Engineer: The target is a C6 domain-containing protein from Strongyloidea, or possibly one domain of it.

Target sequence: MMICSSAACMTCMASQVSFDKANGDPGRIDSSFRLEMPDPATGCLRLTAICTAQQGFFAFMEFNVNQGGPVENQNMGQVVEALLECMNGAWFYMGIRQVNSVQCTEAPF

Starting antibody Fv, with each chain numbered sequentially: VH: EVQLVQSGPELKKPGASVKVSCKASGYTFTDYAINWVRQAPGQGLEWMGWILPDTGEPTYADDFKGRFVFSLDTSVSTAYLQISSLKAEDTAVYYCERGIKYGNWGQGTLVTVSS VL: DIQVTQSPSSLSASVGDRVTITCITSTDPGYKLNWYQQKPGKVPKLLISGASKLQPGVPSRFSGSGSGTDFTLTISSLQPEDVATYYCLQISYLRYTFGQGTKVEIK

The predicted pose of the binder on its target:
């Protein structure tokens, strides 16, 4: 029996985040995600938001339309991955930023 | 060793054209964009745009749409900047730069436009 | 559209001083911000990428920080060879935008 009062961290669904698609604008690319195993210590749900740029391009991830993105952007890699964790029925980046949508863009190296 | 070697200085009259070359070596030319950056005498850096060597597709900053044309010849790993209808305010050093991630710059090409 | 404002435009400091240069962007670049050094008569040199990633060969007295729209380049102990103009660059998928530069001199 789970003795934790954090059951709200087990209720999130990936559909609570809009993983925006390319919309025809220059530099916009599809976003995607991967479900992770729940945190083995807490049972809280986790997912990884993903931006994958084409070869020769680096990706940038934004949250909630123009509200900045994850620190992982600073690596300027072809792939940006950001872990989201379920808290109180919502998805959070690093426990402080609630994420309701993800946008991906790319630019040449 | 990555190198970007630019053509020499140019002295031109208003209304003329100029073509600056930027020859790349030490990396796979088609893997990285070439940026063009302008610096007028005593002034700051201005990004002019980039060209994708794998497709030849240019992107221009708003102030550089029109008289400024990026091109390339992949057979000799060389990018070009052509400026037509030169004006006195085009007097500047023009740099090529390989991709903003790695910070490889050409030595710059001074273009002077004076009557 | 995108505006990048550096402050101060110039500064003069003594060897050993802590120097701080600020870059304010009109939109949040999501850490897509670089810092460049241009010594007199030289080509620009990339110092810091992605707001805080120090480039190989750059002295550890240089650091970058910031988030949102406020970014800072810090020189912890100014040296004579640090006389230069420093530029920030905001990276976006449509364009790159340089700040106007900050000229650093020794008193």
């Amino acid at each position: 029996m789970m003795i934790c009062s954090s059951a709200a961290c087990m209720t999130c669904m990936a559909s609570q985040v809009s993983f925006d698609k390319a919309n025809g604008d220059p530099g916009r690319i599809d976003s995607s995600f991967r479900l992770e195993m729940p945190d083995p210590a807490t049972g809280c749900l986790r997912l990884t938001a993903i931006c994958t740029a084409q070869q020769g391009f680096f990706a940038f991830m934004e949250f909630n339309v123009n509200q900045g993105g994850p620190v992982e952007n600073q690596n300027m890699g072809q792939v940006v991955e950001a872990l989201l964790e379920c808290m109180n029925g919502a998805w959070f980046y690093m426990g402080i930023r609630q994420v309701n949508s993800v946008q991906c863009t790319e630019a040449p190296f | 060793e990555v190198q970007l070697v630019q053509s020499g200085p140019e002295l031109k009259k208003p209304g003329a054209s100029v073509k600056v070359s930027c020859k790349a070596s030490g990396y796979t030319f088609t893997d990285y964009a070439i940026n063009w950056v302008r610096q007028a005498p005593g002034q700051g850096l201005e990004w002019m745009g980039w060209i994708l060597p794998d497709t030849g597709e240019p992107t221009y900053a708003d102030d550089f749409k029109g008289r400024f044309v990026f091109s390339l010849d992949t057979s000799v790993s060389t990018a070009y900047l052509q400026i037509s209808s030169l004006k006195a305010e085009d007097t500047a050093v023009y740099y090529c730069e390989r991709g903003i991630k790695y910070g490889n710059w050409g030595q710059g090409t001074l273009v002077t436009v004076s009557s | 559209d995108i505006q990048v404002t550096q402050s101060p435009s110039s500064l003069s400091a003594s060897v050993g001083d802590r120097v701080t240069i600020t870059c304010i962007t009109s939109t949040d670049p999501g850490y897509k911000l670089n810092w460049y050094q241009q010594k007199p008569g030289k080509v620009p040199k990339l110092l810091i990428s992605g707001a805080s990633k120090l480039q190989p060969g750059v002295p550890s007295r240089f650091s970058g920080s910031g988030s949102g729209t406020d970014f800072t380049l810090t020189i912890s102990s100014l040296q004579p060879e640090d006389v230069a103009t420093y530029y920030c660059l905001q990276i976006s998928y449509l364009r790159y935008t340089f700040g106007q530069g900050t000229k650093v001199e020794i008193k």

Analyst: All the structures and outcomes here are computed predictions, not measurements.

Engineer: What happens with serine in place of light Gly30, in CDR-L1?

Analyst: Gly30 has no contacts to judge by, because the starting design has no reliable placement on the target. The mutant ranks better and becomes the working design. Ser30 rests against target Gly68 and hydrogen-bonds to the backbone of target Gly69, while its own backbone bonds to target Asn73. A small hydroxyl probably suits this glycine-rich loop, whose backbone is easy to reach.

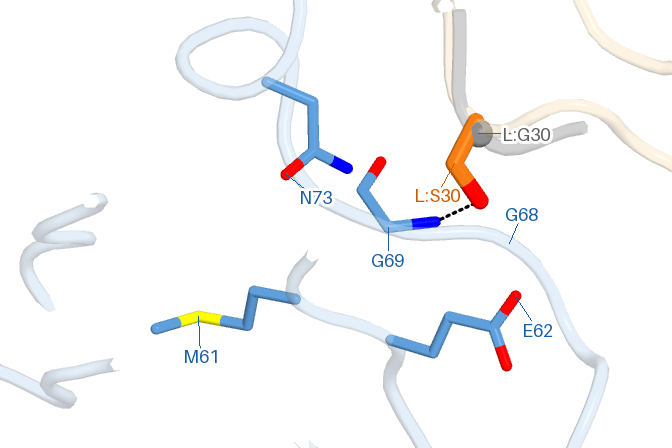
Serine in place of light Gly30 near target Gly68, Gly69 and Asn73, with the old residue gray, the new one orange and target residues blue. Only one of the repeated predictions is pictured each time, with dashes for its possible hydrogen bonds; the text goes by what most predictions agree on, which may be fewer bonds.

Engineer: And alanine in place of light Tyr96, in CDR-L3?

Analyst: Tyr96 only grazes target Phe58, Ala107 and Pro108. Predicted affinity decreases, so the tyrosine stays. With alanine, the antibody no longer settles into a dependable position. The ring may support the surrounding loops more than its slight contacts suggest.

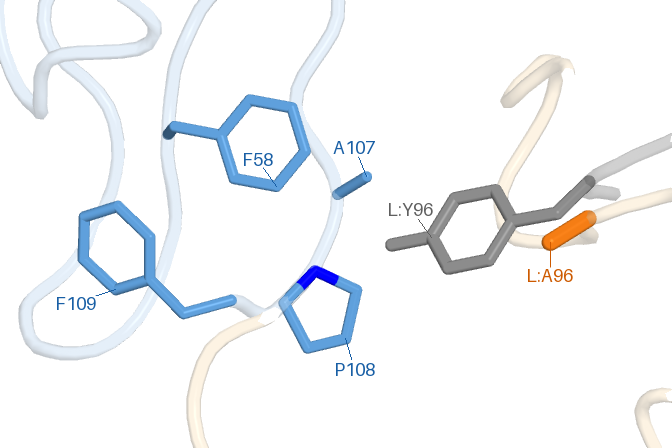
Alanine in place of light Tyr96, beside target Phe58, Ala107, Pro108 and Phe109.

Engineer: How about phenylalanine in place of light Ile91, in the same loop?

Analyst: Ile91 lies against target Phe58 and Phe60. The calculation favors this substitution, and it is carried forward. Phe91 packs against target Phe60 and Met76, while heavy Lys101 shifts from target Met76 to target Phe58. Light Tyr31 also gains contact with target Asn73. The larger, flat side chain plausibly fills this hydrophobic patch better.

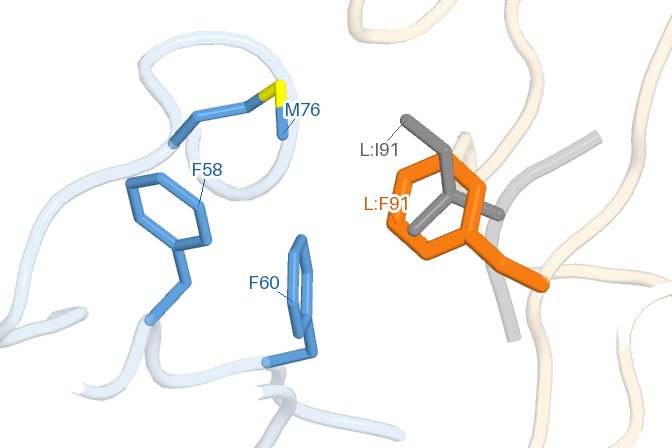
Phenylalanine in place of light Ile91, with target Phe58, Phe60 and Met76.

Engineer: What does glutamate in place of light Tyr31 do?

Analyst: This CDR-L1 tyrosine covers target Pro70, Val71, Asn73 and Gln74. The mutant ranks far worse and is dropped. Glu31 merely brushes target Phe60, and neighboring light Asp28 and Ser30 lose contacts too. A flexible, charged side chain seems a poor replacement for a ring lying across proline and valine.

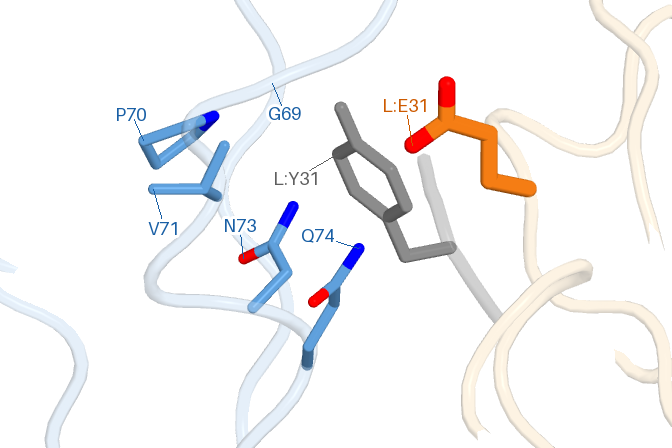
Glutamate in place of light Tyr31, near target Pro70, Val71, Asn73 and Gln74.

Engineer: Suppose there is aspartate in place of light Leu94.

Analyst: Leu94, in CDR-L3, packs against target Pro26, Gly27 and Ala107. The substitution is predicted to stabilize the complex and joins the working design. Asp94 itself only skims target Pro26. However, light Tyr93 leaves target Glu62 and settles against target Pro26, Gly27 and Pro108, while light Lys32 loses a hydrogen bond to target Thr105. The benefit may come from the tyrosine taking over space the leucine vacates.

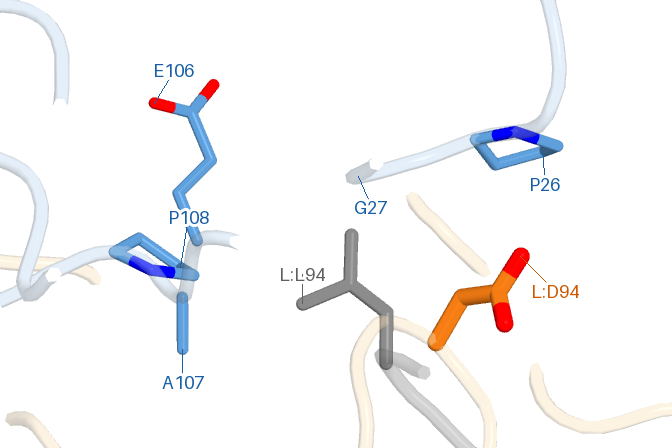
Aspartate in place of light Leu94, near target Pro26, Gly27, Ala107 and Pro108.

Engineer: What about methionine in place of light Leu33?

Analyst: Leu33, in CDR-L1, has no consistent contact with the target. The ranking is essentially unchanged, and leucine is retained. Met33 makes no lasting contact either, and one hydrophobic residue probably serves about as well as the other. Light Lys32 loses its salt bridge to target Glu62, which suggests that this pairing is dispensable.

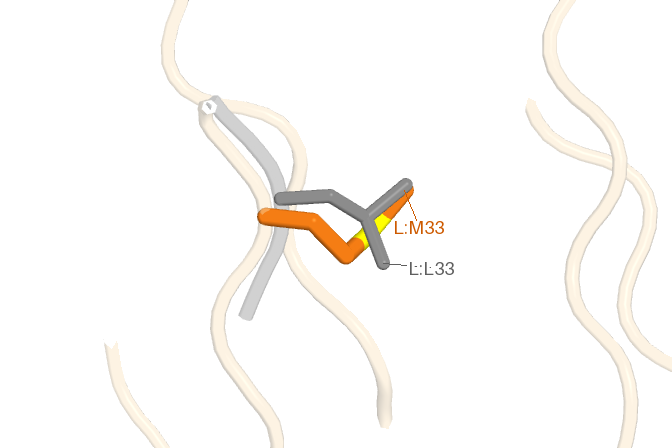
Methionine in place of light Leu33, with no target residue close enough to show.

Engineer: In the heavy chain, how does proline in place of Ile100 fare?

Analyst: Ile100, in CDR-H3, sits against target Phe58. Predicted affinity decreases sharply, so isoleucine stays. Pro100 still reaches that ring, and heavy Lys101 gains hydrogen bonds to the backbone of target Asn75 and Met76. But heavy Ala33 comes away from target Pro108, and light Asp28 trades packing on target Gly68 for a hydrogen bond. Proline's restricted backbone may reshape the loop and disturb the wider fit.

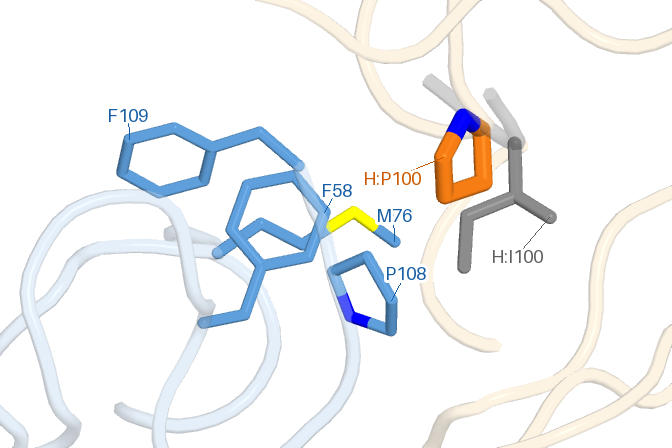
Proline in place of heavy Ile100, with target Phe58, Met76, Pro108 and Phe109.

Engineer: And isoleucine in place of heavy Asp31, in CDR-H1?

Analyst: Asp31 has only a glancing contact with target Phe109. This mutant is strongly disfavored by the calculation and is set aside. Ile31 just brushes target Gly56 and Phe109, and heavy Lys101 gains a hydrogen bond to the backbone of target Met76. These contacts don't explain the drop, though a hydrophobic group left largely exposed could contribute.

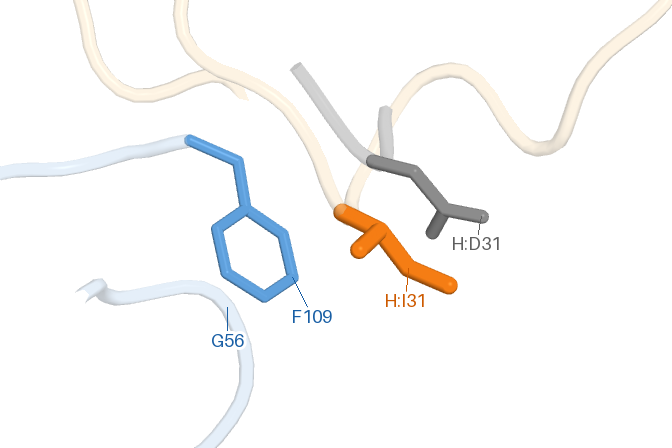
Isoleucine in place of heavy Asp31, near target Gly56 and Phe109.

Engineer: What comes of glutamine in place of light Arg95?

Analyst: Although it is in CDR-L3, Arg95 makes no sustained contact with the target. Predicted affinity increases, and glutamine is kept. Gln95 also stays clear of the target, and light Tyr93 loses its contact with target Pro108. Nothing there accounts for the gain. Removing the positive charge might affect the loop indirectly.

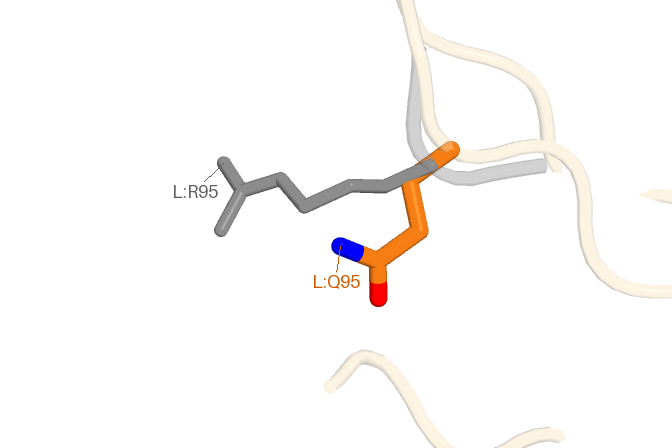
Glutamine in place of light Arg95, with no target residue near enough to draw.

Engineer: How does glycine in place of light Tyr31 compare?

Analyst: The working design still has that ring across target Pro70, Val71, Asn73 and Gln74. Glycine is predicted to destabilize the complex greatly and is not adopted. Gly31 keeps no steady contact, and the loop rearranges. Light Ser30 switches its hydrogen bond from target Gly69 to target Glu62, and light Asp28 ends up near that same glutamate, a like charge. The ring probably helps position CDR-L1 as well as supplying contact surface.

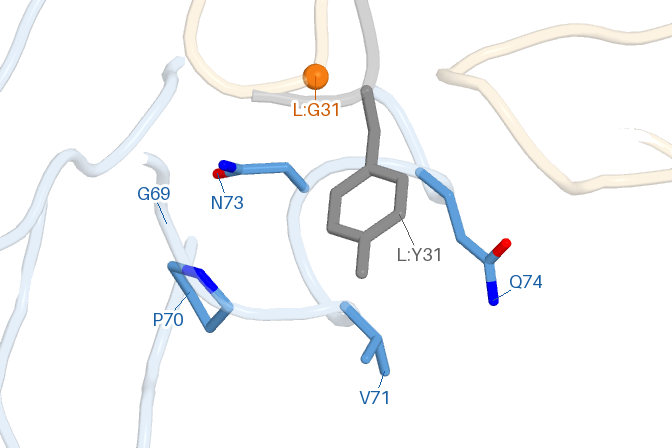
Glycine in place of light Tyr31, beside target Gly69, Pro70, Val71, Asn73 and Gln74.

Engineer: What about threonine in place of heavy Gly99, in CDR-H3?

Analyst: Gly99 is only just within reach of target Phe109. The mutant ranks worse, leaving glycine in the working design. Thr99 packs against that phenylalanine and hydrogen-bonds to its backbone, but heavy Leu52 loses contact with target Pro108. The added side chain may nudge the target's C-terminal end out of a better position.

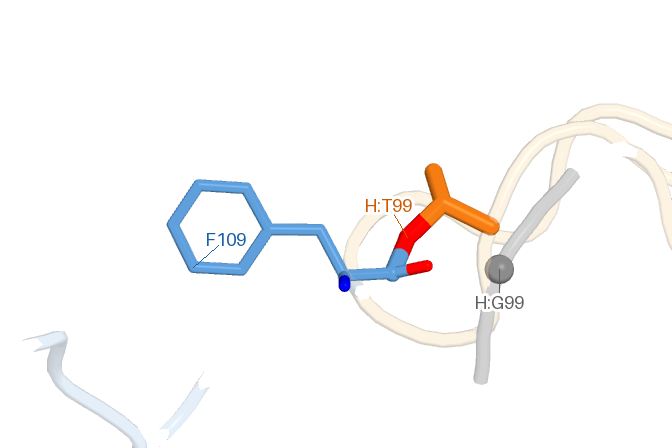
Threonine in place of heavy Gly99, next to target Phe109.

Engineer: And with serine in place of light Tyr31?

Analyst: Again the starting point is a tyrosine spanning target Pro70, Val71, Asn73 and Gln74. Predicted affinity decreases steeply, and the tyrosine remains. Ser31 finds no stable partner, and light Phe91 takes over target Phe58 from heavy Lys101. Serine offers a hydroxyl, as tyrosine does, so what is missing is probably the ring's reach and breadth.

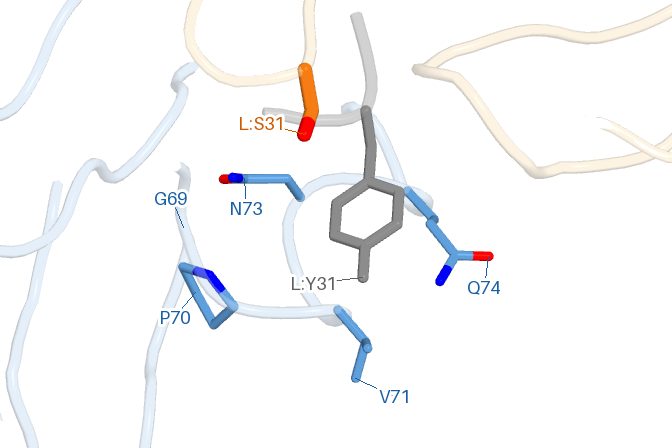
Serine in place of light Tyr31, near target Pro70, Val71, Asn73 and Gln74.

Engineer: What does serine in place of light Phe91 do?

Analyst: Phe91 is nestled against target Phe60 and Met76. The calculation heavily disfavors the substitution, so phenylalanine stays. With Ser91, no trustworthy docked arrangement emerges. Together with the earlier preference for phenylalanine over isoleucine, this suggests that the patch needs a large hydrophobic side chain.

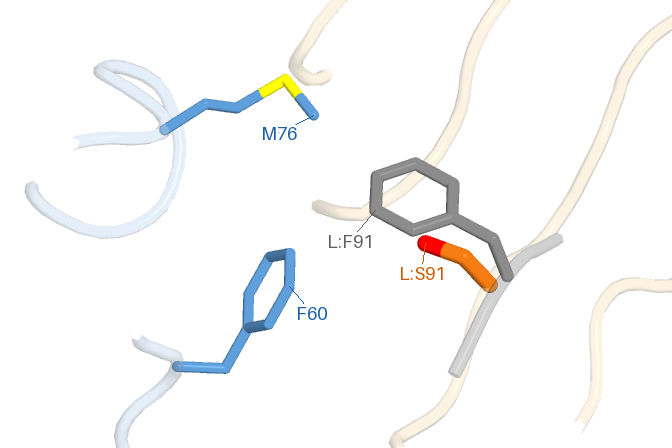
Serine in place of light Phe91, facing target Phe60 and Met76.

Engineer: How about threonine in place of heavy Pro58, in CDR-H2?

Analyst: Pro58 has no regular contact with the target. This mutant ranks better and becomes the working design. Thr58 has no such contact either, but others shift. Heavy Lys101 moves from target Met76 to target Phe109, light Ser49 meets target Met76, and light Lys53 hydrogen-bonds to the backbone of target Asn75. Releasing the proline's constraint may let the antibody sit differently, though the link to those distant changes is uncertain.

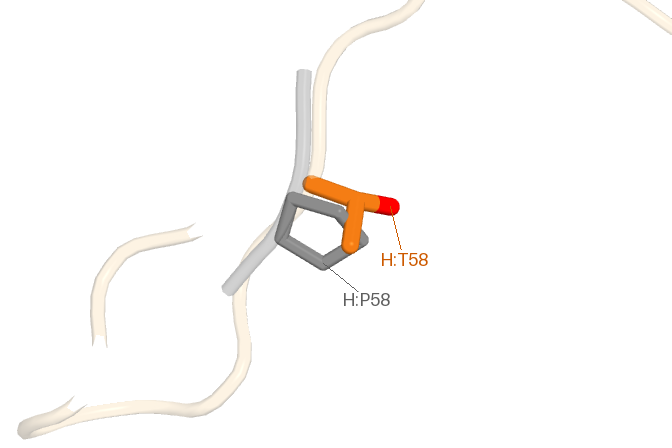
Threonine in place of heavy Pro58, with no target residue close enough to appear.

Engineer: What happens with leucine in place of light Gly50, in CDR-L2?

Analyst: Gly50 makes faint contact with target Gln74 and Met76. The mutant ranks much worse and is discarded. Leu50 packs against target Phe60, Gln74 and Met76, and its backbone hydrogen-bonds to that glutamine. Meanwhile, light Phe91 loses target Met76, and light Lys53 loses its bond to target Asn75. The leucine appears to make its contacts by displacing more useful ones.

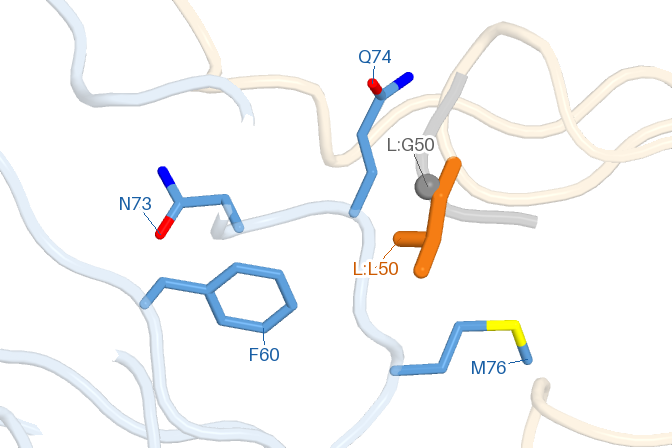
Leucine in place of light Gly50, among target Phe60, Asn73, Gln74 and Met76.

Engineer: And arginine in place of light Asp28?

Analyst: Asp28, in CDR-L1, rests on target Gly68. A large decrease in predicted affinity keeps aspartate in the design. Arg28 lies against target Gln67 instead, and light Ser30 comes off target Gly68. Farther away, heavy Ala33 loses target Pro108 and light Lys53 loses target Asn75. The longer side chain may shift the whole antibody, although size and charge change together and either could be responsible.

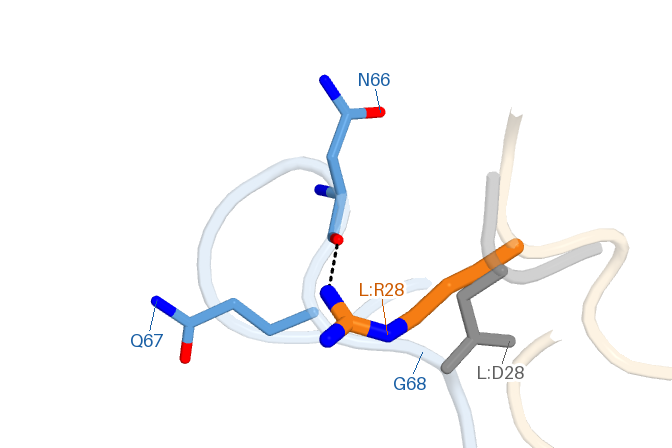
Arginine in place of light Asp28, near target Asn66, Gln67 and Gly68.

Engineer: What about asparagine in place of light Gly50?

Analyst: That glycine is still just skirting target Gln74 and Met76. Asparagine is predicted to destabilize the complex markedly and is not kept. Asn50 hydrogen-bonds to the backbone of target Asn73 and packs against target Met76. As with leucine, light Phe91 and Lys53 lose their respective contacts with target Met76 and Asn75, and here light Ser30 also leaves target Gly68. Since polar and hydrophobic replacements cause similar losses, the likely problem is lack of room.

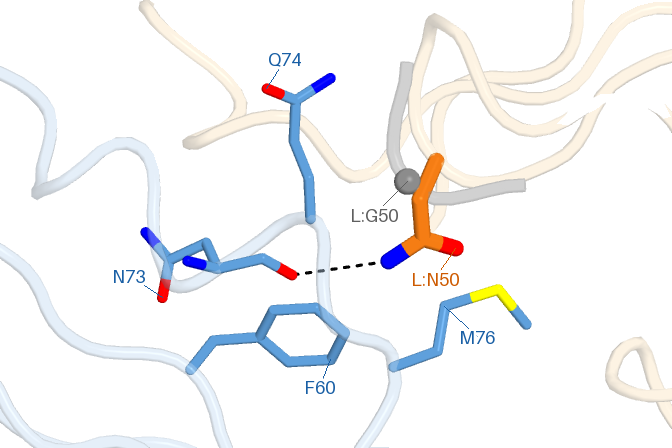
Asparagine in place of light Gly50, among target Phe60, Asn73, Gln74 and Met76.

Engineer: How does lysine in place of light Tyr31 fare?

Analyst: The tyrosine it replaces lies over target Pro70, Val71, Asn73 and Gln74. The calculation strongly disfavors lysine, so the working design stands. Lys31 holds no consistent contact, and light Ser30 lets go of target Gly68 and Gly69. A new backbone hydrogen bond between heavy Ile100 and target Phe109 does not compensate. With glutamate, glycine and serine also ranking far worse, the common cause is probably loss of the ring.

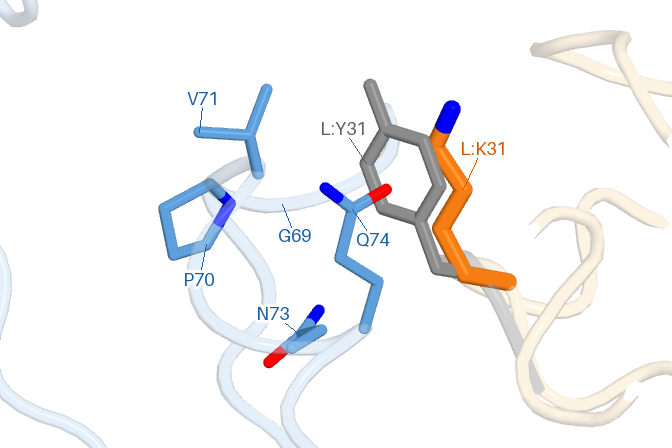
Lysine in place of light Tyr31, beside target Gly69, Pro70, Val71, Asn73 and Gln74.

Engineer: Which design is best overall?

Analyst: It is the one combining light Ser30, Phe91, Asp94 and Gln95 with heavy Thr58. It ranks far better than the start, and its interface is predicted with confidence.

Final sequence: VH: EVQLVQSGPELKKPGASVKVSCKASGYTFTDYAINWVRQAPGQGLEWMGWILPDTGETTYADDFKGRFVFSLDTSVSTAYLQISSLKAEDTAVYYCERGIKYGNWGQGTLVTVSS VL: DIQVTQSPSSLSASVGDRVTITCITSTDPSYKLNWYQQKPGKVPKLLISGASKLQPGVPSRFSGSGSGTDFTLTISSLQPEDVATYYCLQFSYDQYTFGQGTKVEIK

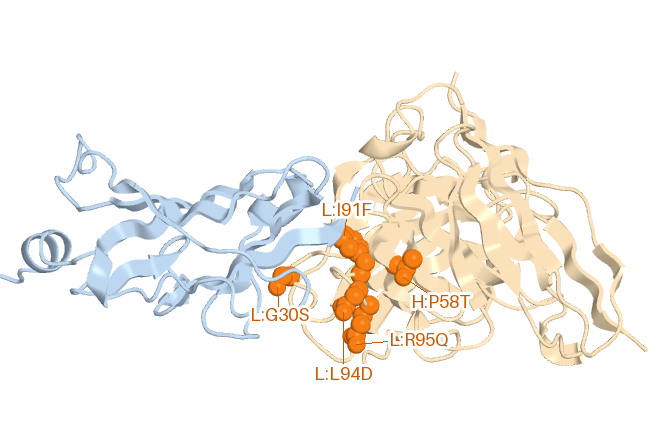
The whole final complex, with the target pale blue, the antibody pale orange and the side chains that differ from the start as orange spheres.

Engineer: So what does this target want from a binder?

Analyst: The predictions favor aromatic side chains at two light-chain anchors: Phe91 against target Phe60, Met76 and Ala107, and Tyr31 across target Pro70, Val71, Asn73 and Gln74. Beside that tyrosine, they favor short polar residues, light Asp28 and Ser30, along the target's Gly68 and Gly69. Light Tyr96 is worth keeping despite its slight contact.

In the final model, light Tyr93 covers target Pro26, Gly27, Phe57 and Glu106, while light Ser52 and Lys53 hydrogen-bond to target Gln74 and Asn75. Heavy Ala33, Trp50 and Leu52 surround target Pro108, and heavy Tyr32 meets target Phe109. These positions are not varied, so their preferences are unknown. Heavy Ile100 and Lys101 cover target Phe58. With little or no direct contact, light Asp94, light Gln95 and heavy Thr58 are favored too, probably for indirect reasons.

The calculation argues against removing the anchoring rings, and against proline at heavy 100, isoleucine at heavy 31 or arginine at light 28. It also favors leaving glycine at light 50 and heavy 99, where the larger residues tried gain contacts of their own but cost their neighbors theirs.